Researcher: The target is a TOBE domain protein from Chlorobiaceae: MNRLSAVISSIDQYESLFMLELDASGITLEMLLFDLQPFFRTGSSVQVLFKETEVALAKGLAEETSFSNIFPAIITAIKKGRILAEISLQSKAGSMGSIITMKAAMRLGLQIHDEVTVLVKASQLSLEALP

The starting antibody Fv, with heavy (HC) and light (LC) chains each numbered sequentially, is: VH: QVQLVQSGAEVKKPGSSVKVSCKASGYTWDILSFEWVRQAPGQGLEWMGIIRIVLRTTDYNQRFKGRVTITADESTSTAYMELSSLRSEDTAVYYCARGGFGGYREPALWGQGTLVTVSS VL: DIVMTQTPLSLSVTPGQPASISCRSSQSVQVSPRHNRLHWYLQKPGQSPQLLIYEASNRASGVPDRFSGSGSGTDFTLKISRVEAEDVGVYYCMQSLEYPKTFGQGTKLEIK

Structure prediction before any mutation:
């Protein structure tokens, strides 16, 4: 489970649907929720949660996609398995992991210290309150 | 657009140090590292080192034998290169560039260069 | 260190004619079948270097299609299909597989 510290910068609601924007050390994150606890409001400090298996990676700028969350990171470690590759990353918003297939890792030619584009859907982010 | 703006030309005496700055301005959210490259008059390009500002790690060309120190201020997106124990052969234009393997990012993101002249 | 050797070191070309520059590395810079840590830069007179080709064969943004790169492993080629006056300058190959990153000696391209 990846965790990033962020501040809620806006909340837009329509019926039971909530679209949030968050500031994570200058990176703007977008989050789509179907339930939002009332104590979460603009200005709240939160943790943004997402699974490593839901982190996609691209080489170069990947601006023509449906991913709402697109930002660069540096590869800090690569753990190669037979089927899966576990990629450790550092962005300006914090450290995170990505789990992709070994086939994808080889196709991308990933190495430690490569700069890559991180891609995460708005619907695959969730919130946790900071203690 | 992001720009890299370097400090002005300097004239130094042998044995002294020089510190060149490189400030990224504009849309800087995607700058994770800075590299330094120098070019002596009439010569080719020589890579000096990198700082990865998000990791606070550096790698240096061992040719400089600990004479080069690269630092950064993350809050201002500014990198610094300090070269100590200057010699006449250190006379060169010093460039900063946005880091990354192979320049996959914007291809024109180099500073304008800083001439450092070392003479007695 | 990985040594990058360019040939020729100087090239004089009639406008409209093709040009070809070779770069050889002292060891393979290939990380996968489609990825070579080999790049080409152009330094026009009085300017900072600019990226032309990354990962052997990919043109950087804004680079004309008369520039192309090829090769893998240790042997790489930059081609200009029709040289124009603005192509004058020094061309460098550079490897980014290992630190220190290293450049070729440069190839000065001039117009006849």
């Amino acid at each position: 489970m990846n965790r990033l510290s962020a501040v809620i910068s806006s909340i837009d609601q329509y019926e039971s649907l909530f679209m949030l924007e968050l500031d994570a050390s200058g990176i703007t994150l977008e989050m789509l929720l179907f339930d939002l606890q009332p104590f979460f409001r603009t200005g709240s400090s939160v943790q943004v949660l997402f699974k490593e298996t839901e982190v996609a990676l691209a080489k170069g700028l990947a601006e023509e996609t449906s991913f709402s969350n697109i930002f660069p990171a540096i590869i800090t470690a690569i753990k190669k398995g037979r089927i899966l590759a576990e990629i450790s990353l550092q962005s300006k918003a914090g450290s995170m992991g990505s789990i992709i297939t070994m086939k994808a890792a080889m196709r991308l030619g990933l190495q430690i210290h490569d700069e890559v584009t991180v891609l995460v859907k708005a619907s695959q982010l969730s919130l946790e309150a900071l203690p | 657009q992001v720009q890299l703006v370097q400090s002005g030309a300097e004239v130094k005496k042998p044995g002294s140090s020089v510190k060149v700055s490189c400030k990224a301005s504009g849309y800087t959210w995607d700058i994770l590292s800075f590299e330094w490259v120098r070019q002596a008059p009439g010569q080719g390009l020589e890579w000096m080192g990198i700082i990865r500002i998000v990791l606070r790690t550096t790698d240096y060309n061992q040719r400089f034998k600990g004479r080069v120190t690269i630092t950064a201020d993350e809050s201002t997106s500014t990198a610094y290169m300090e070269l100590s124990s200057l010699r006449s052969e250190d006379t060169a234009v010093y460039y900063c560039a946005r880091g990354g393997f192979g320049g996959y990012r914007e291809p024109a993101l180099w500073g304008q260069g800083t001439l450092v002249t070392v003479s007695s | 260190d990985i040594v990058m050797t360019q040939t020729p070191l100087s090239l004089s070309v009639t406008p409209g004619q093709p040009a070809s520059i070779s770069c050889r590395s002292s060891q393979s810079v290939q990380v996968s079948p489609r990825h070579n840590r080999l790049h080409w830069y152009l330094q026009k007179p009085g300017q900072s270097p600019q990226l032309l080709i990354y990962e052997a064969s990919n043109r950087a943004s804004g680079v004309p299609d008369r520039f192309s790169g090829s090769g893998s492993g240790t042997d790489f080629t930059l081609k200009i299909s029709r040289v124009e006056a603005e192509d004058v300058g020094v061309y460098y190959c550079m490897q980014s597989l290992e630190y220190p990153k290293t450049f070729g000696q440069g190839t000065k391209l001039e117009i006849k």

Modeller: All structures and binding outcomes here are predictions, with no measurements behind them.

Researcher: The backbone of HC I31 hydrogen-bonds to target K92. What does HC I31V do to target engagement?

Modeller: Engagement is predicted to stay about the same, so the start remains the working design. Valine keeps the bond, which plausibly depends little on the side chain.

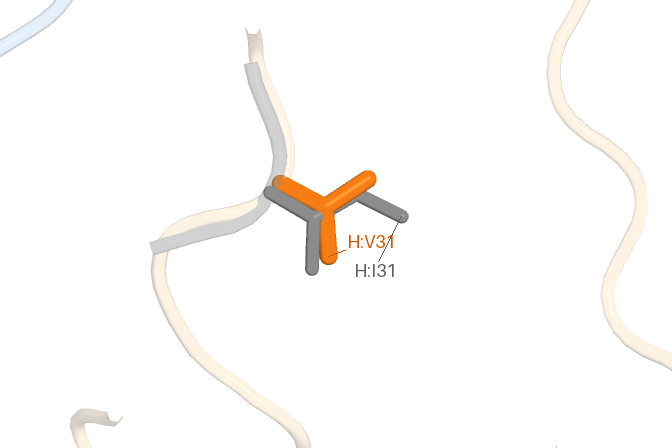
HC I31V, with the old side chain gray and the new orange; target residues, blue in close-ups, are too distant to appear here. The close-ups each come from a single predicted structure, whose polar contacts are dashed; the description keeps to bonds found in a majority of the models.

Researcher: HC L32 nestles against target P72, A73, I74, K92 and E115, while LC V31 grazes target G109 and Q111. Does HC L32R/LC V31Q bind better or worse?

Modeller: Far worse, by prediction. No reliable binding pose emerges. Forcing a charge into leucine's partly hydrophobic site is a likely cause, though the two mutations aren't separated.

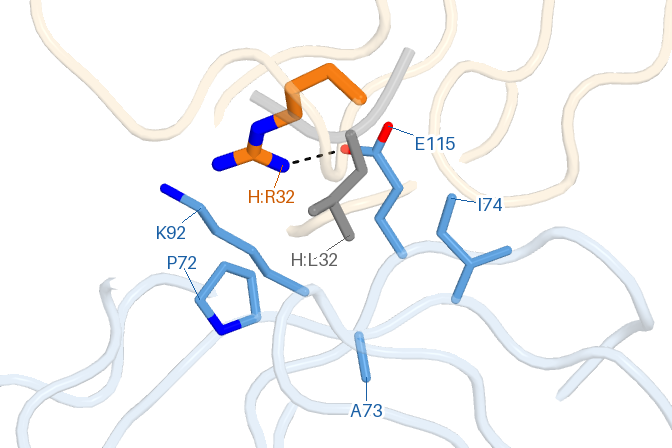
HC L32R with target P72, A73, I74, K92 and E115.

Researcher: HC L55 rests on target T76 and Q90, and LC S32 brushes target M106 and G109. Which way does binding move with HC L55D/LC S32R?

Modeller: Predicted binding falls steeply, and the antibody can't be placed with confidence. Aspartate may be costly to bury where leucine sat, or arginine may crowd the serine's site.

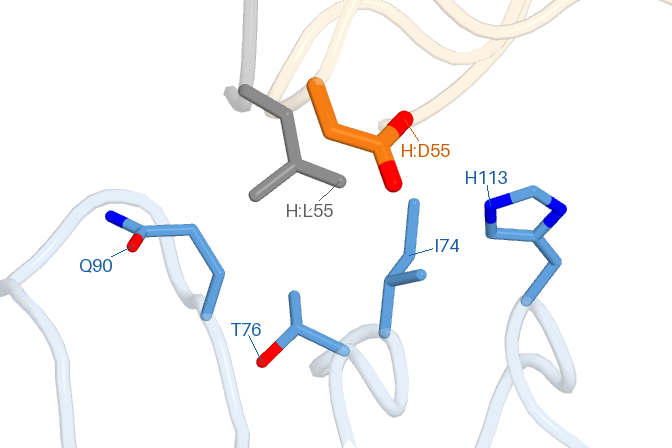
HC L55D with target I74, T76, Q90 and H113.

Researcher: Does LC S32T alone, at that light contact with target M106 and G109, bring stronger binding?

Modeller: No, computed binding roughly matches the working design, which stays. Threonine skims the same two residues, so its extra methyl seems to add little.

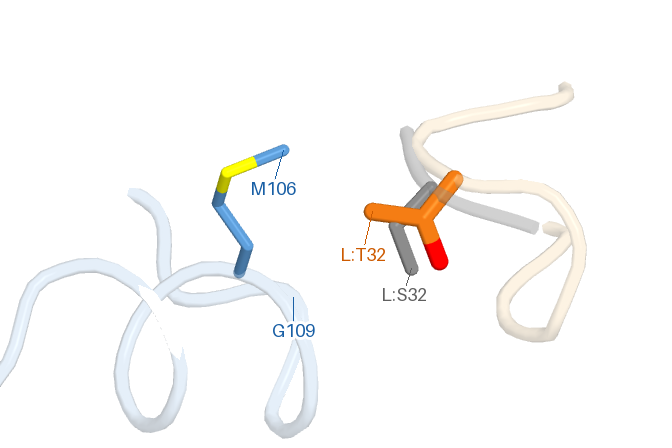
LC S32T with target M106 and G109.

Researcher: HC W29, in CDR-H1, lies against target F71 and P72. True or false: HC W29L strengthens binding.

Modeller: True, predicted binding improves, and this becomes the working design. Leucine contacts target G26 instead. HC D30 leaves target P72, and LC R37 gains packing against target Q111. The smaller side chain may let the loop settle more comfortably, but the contacts don't clearly explain the gain.

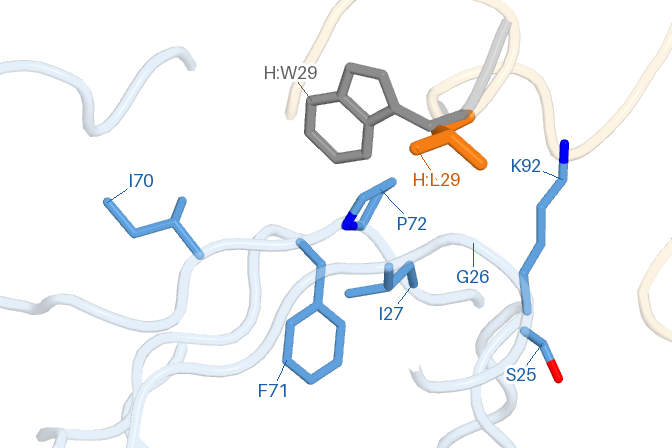
HC W29L with nearby target residues including G26, F71 and P72.

Researcher: HC R52, in CDR-H2, leans on target I74 and H113. What consequence do you expect from HC R52N?

Modeller: Much weaker engagement is expected, with no dependable pose. This mutation stands alone, so the position clearly matters. Asparagine is probably too short to cover both target residues.

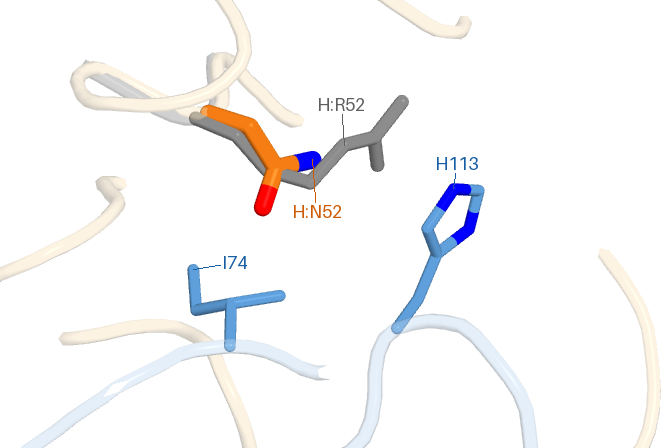
HC R52N with target I74 and H113.

Researcher: HC R52Q/HC G103D changes that same arginine, plus a glycine whose backbone hydrogen-bonds to the backbone of target E115. Better or worse than the working design?

Modeller: Modelled binding is far worse. Glutamine reaches target I74 but not H113, and the aspartate makes no lasting contact. Lost coverage could be responsible, as could placing an acid near target E115 in exchange for a flexible glycine.

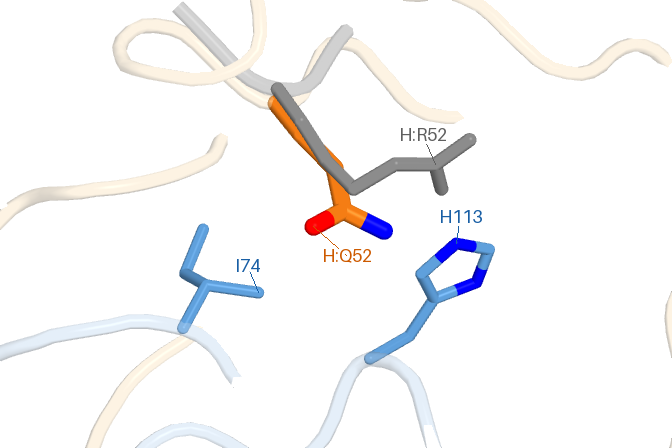
HC R52Q with target I74 and H113.

Researcher: HC Y104, in CDR-H3, sits against target G60, and LC S32 still just brushes target M106 and G109. In which direction does HC Y104T/LC S32N take binding?

Modeller: Upward, in the prediction, and both mutations join the working design. HC T104 forms a backbone-to-backbone hydrogen bond with target G60, and LC N32 bonds to the backbone of target M106. Threonine may allow a closer approach, while asparagine's amide reaches farther than serine's hydroxyl. Either or both could supply the gain.

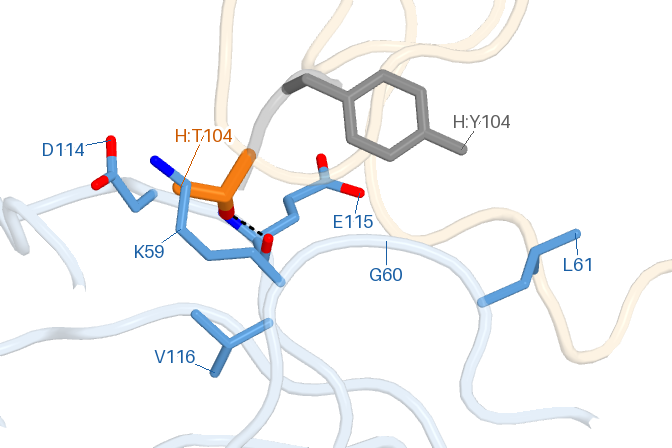
HC Y104T with target K59, G60, L61, D114, E115 and V116.

Researcher: LC R34 now only grazes target R107, and LC E55 forms a salt bridge with target K59. Does LC R34S/LC E55D give stronger binding?

Modeller: No, predicted binding is about level, and neither is kept. Neither new residue holds a steady contact. The bridge may be worth little, or its loss may be offset by removing a positive charge near target R107.

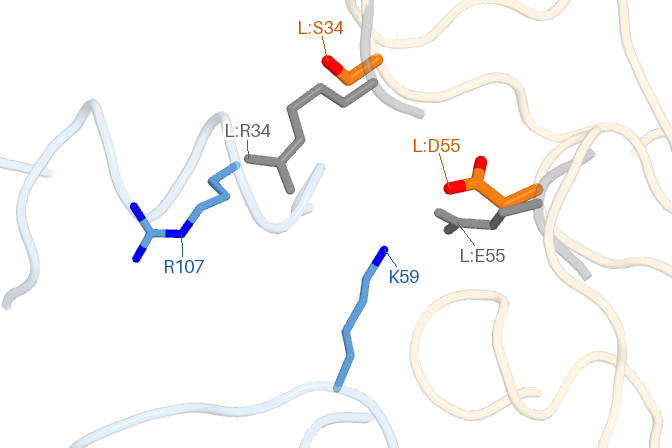
LC R34S/LC E55D with target K59 and R107.

Researcher: HC S33 hydrogen-bonds to target E115, which HC G99 touches lightly. True or false: HC S33Y/HC G99N strengthens binding.

Modeller: False, computed binding weakens. Tyrosine loses the bond and only skims target I74 and E115, while asparagine remains marginal. HC R98 gains a salt bridge to target E115, but LC E55 loses its bridge to target K59. The larger residues may fit this area poorly.

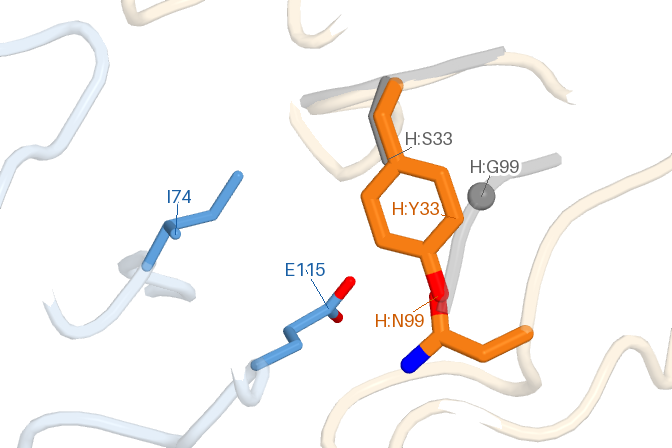
HC S33Y/HC G99N with target I74 and E115.

Researcher: HC S33K/HC D59N replaces that serine along with an aspartate at the edge of target H113. What happens to engagement?

Modeller: It is predicted to be much weaker. Lysine makes only glancing contact with target H113 and E115, with no salt bridge, and asparagine has no stable contact. HC R52 also loses a hydrogen bond it has been making to target H113. An opposite charge near target E115 apparently isn't enough without the right geometry, though either mutation could be at fault.

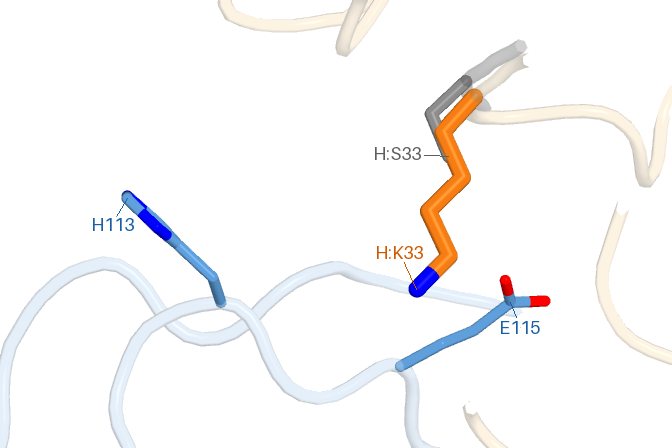
HC S33K with target H113 and E115.

Researcher: HC L32 still sits among target P72, A73, I74, K92 and E115, and LC R34 just reaches target R107. If I order HC L32F/LC R34H, should I expect better or worse binding?

Modeller: Expect far worse. The prediction gives no trustworthy pose. Phenylalanine is hydrophobic too, so the leucine's site may select for size and shape, although the histidine could contribute.

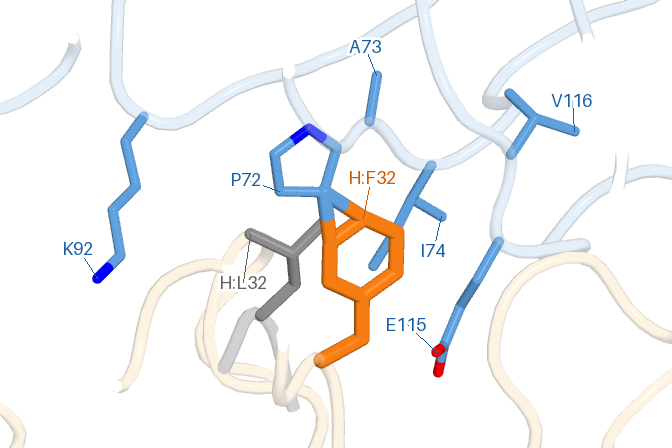
HC L32F with target P72, A73, I74, K92, E115 and V116.

Researcher: HC R52 covers target I74 and H113 and hydrogen-bonds to the latter, while HC G102 has no steady contact. Which way does binding go with HC R52W/HC G102P?

Modeller: Modelled binding goes up, and the working design takes both. Tryptophan covers the same pair without the hydrogen bond, and proline grazes target G60. HC T104 gains packing and a backbone bond with target E115, and HC R105 packs against target Q111. HC S33 loses its bond to target E115, and LC R37 its packing with target Q111.

Given the asparagine and glutamine results, HC position 52 seems to need a large surface more than a charge. Proline may also stiffen CDR-H3 usefully, so the credit can't be assigned.

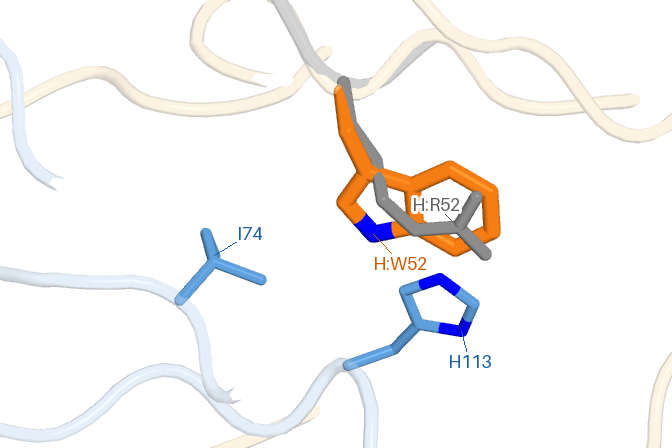
HC R52W with target I74 and H113.

Researcher: HC L32D/LC E55M replaces the leucine on the target's P72 to I74 strand and the glutamate paired with target K59. Does stronger binding result?

Modeller: No, predicted binding weakens greatly. Neither new residue keeps hold of the target. HC T28 and HC I31 lose their backbone bonds to target K92, and HC L29 leaves target G26. That suggests aspartate dislodges CDR-H1, though the lost salt bridge may add to the damage.

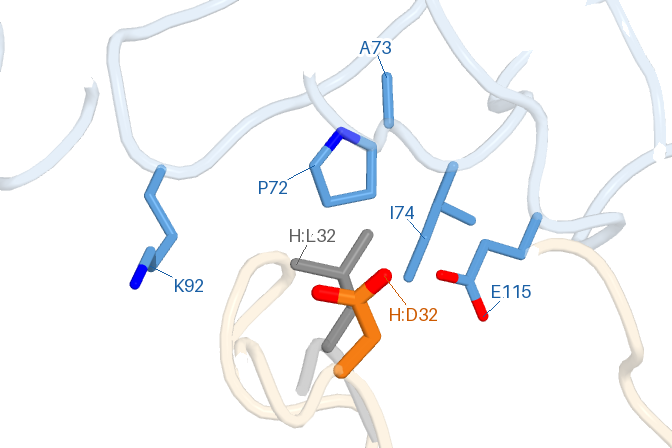
HC L32D with target P72, A73, I74, K92 and E115.

Researcher: LC V31 now rests against target G109 and Q111. True or false: LC V31I strengthens binding.

Modeller: False, computed binding is essentially unchanged, and valine stays. Isoleucine packs against target Q111 but no longer G109, so its extra carbon seems to buy nothing.

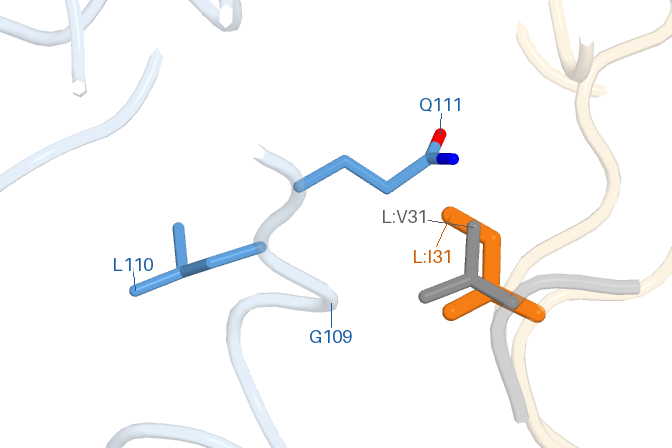
LC V31I with target G109, L110 and Q111.

Researcher: HC V54 contacts target I74, Q90, S91 and K92, and HC L55 contacts target I74, T76 and Q90. What do you predict for HC V54I/HC L55T?

Modeller: Much weaker predicted engagement. Isoleucine keeps valine's partners, but threonine retains only target Q90. HC I31 loses its bond to target K92, and HC T104 its packing with target K59 and D114. Losing leucine's hydrophobic reach is a plausible cause, consistent with the HC L55D variant, but isoleucine's bulk may also shift the fit.

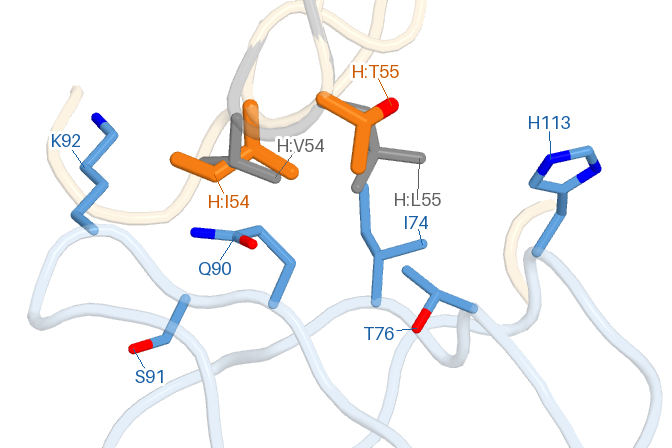
HC V54I/HC L55T with target I74, T76, Q90, S91, K92 and H113.

Researcher: Which design ranks highest overall?

Modeller: The one carrying HC W29L/HC R52W/HC G102P/HC Y104T/LC S32N. It is predicted to bind far better than the start, with a confidently modelled interface.

Its sequence is: VH: QVQLVQSGAEVKKPGSSVKVSCKASGYTLDILSFEWVRQAPGQGLEWMGIIWIVLRTTDYNQRFKGRVTITADESTSTAYMELSSLRSEDTAVYYCARGGFPGTREPALWGQGTLVTVSS VL: DIVMTQTPLSLSVTPGQPASISCRSSQSVQVNPRHNRLHWYLQKPGQSPQLLIYEASNRASGVPDRFSGSGSGTDFTLKISRVEAEDVGVYYCMQSLEYPKTFGQGTKLEIK

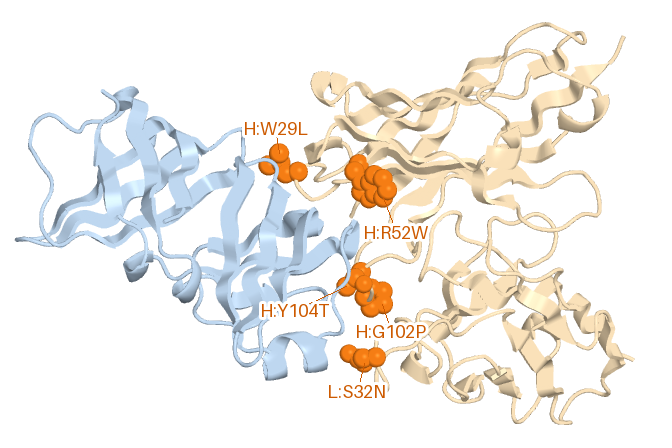
The whole final complex, with the target pale blue, the binder pale orange and side chains that differ from the start as orange spheres.

Researcher: What does this target want from a binder?

Modeller: The predictions favor well-fitted hydrophobic side chains over the target strands around I74 and Q90: leucine at HC 32 and 55, valine at HC 54, and a large residue such as tryptophan at HC 52, spanning target I74 and H113. Leucine is preferred to tryptophan at HC 29, beside the CDR-H1 backbone bonds to target K92.

Around that patch they favor polar partners. HC R98 pairs with target E115, and HC R105 and LC R37 with target D114. HC T104 bonds to the target backbone at E115, while LC N32, H35 and R37 do so at target M106, R107 and G109. Conservative changes at HC 31 and LC 31 make little difference.

They argue against short polar residues at HC 52, charged or aromatic ones at HC 32, small polar ones at HC 55 and bulky ones at HC 33. Only the first of those warnings is backed by a lone mutation; the others are inferred from pairs.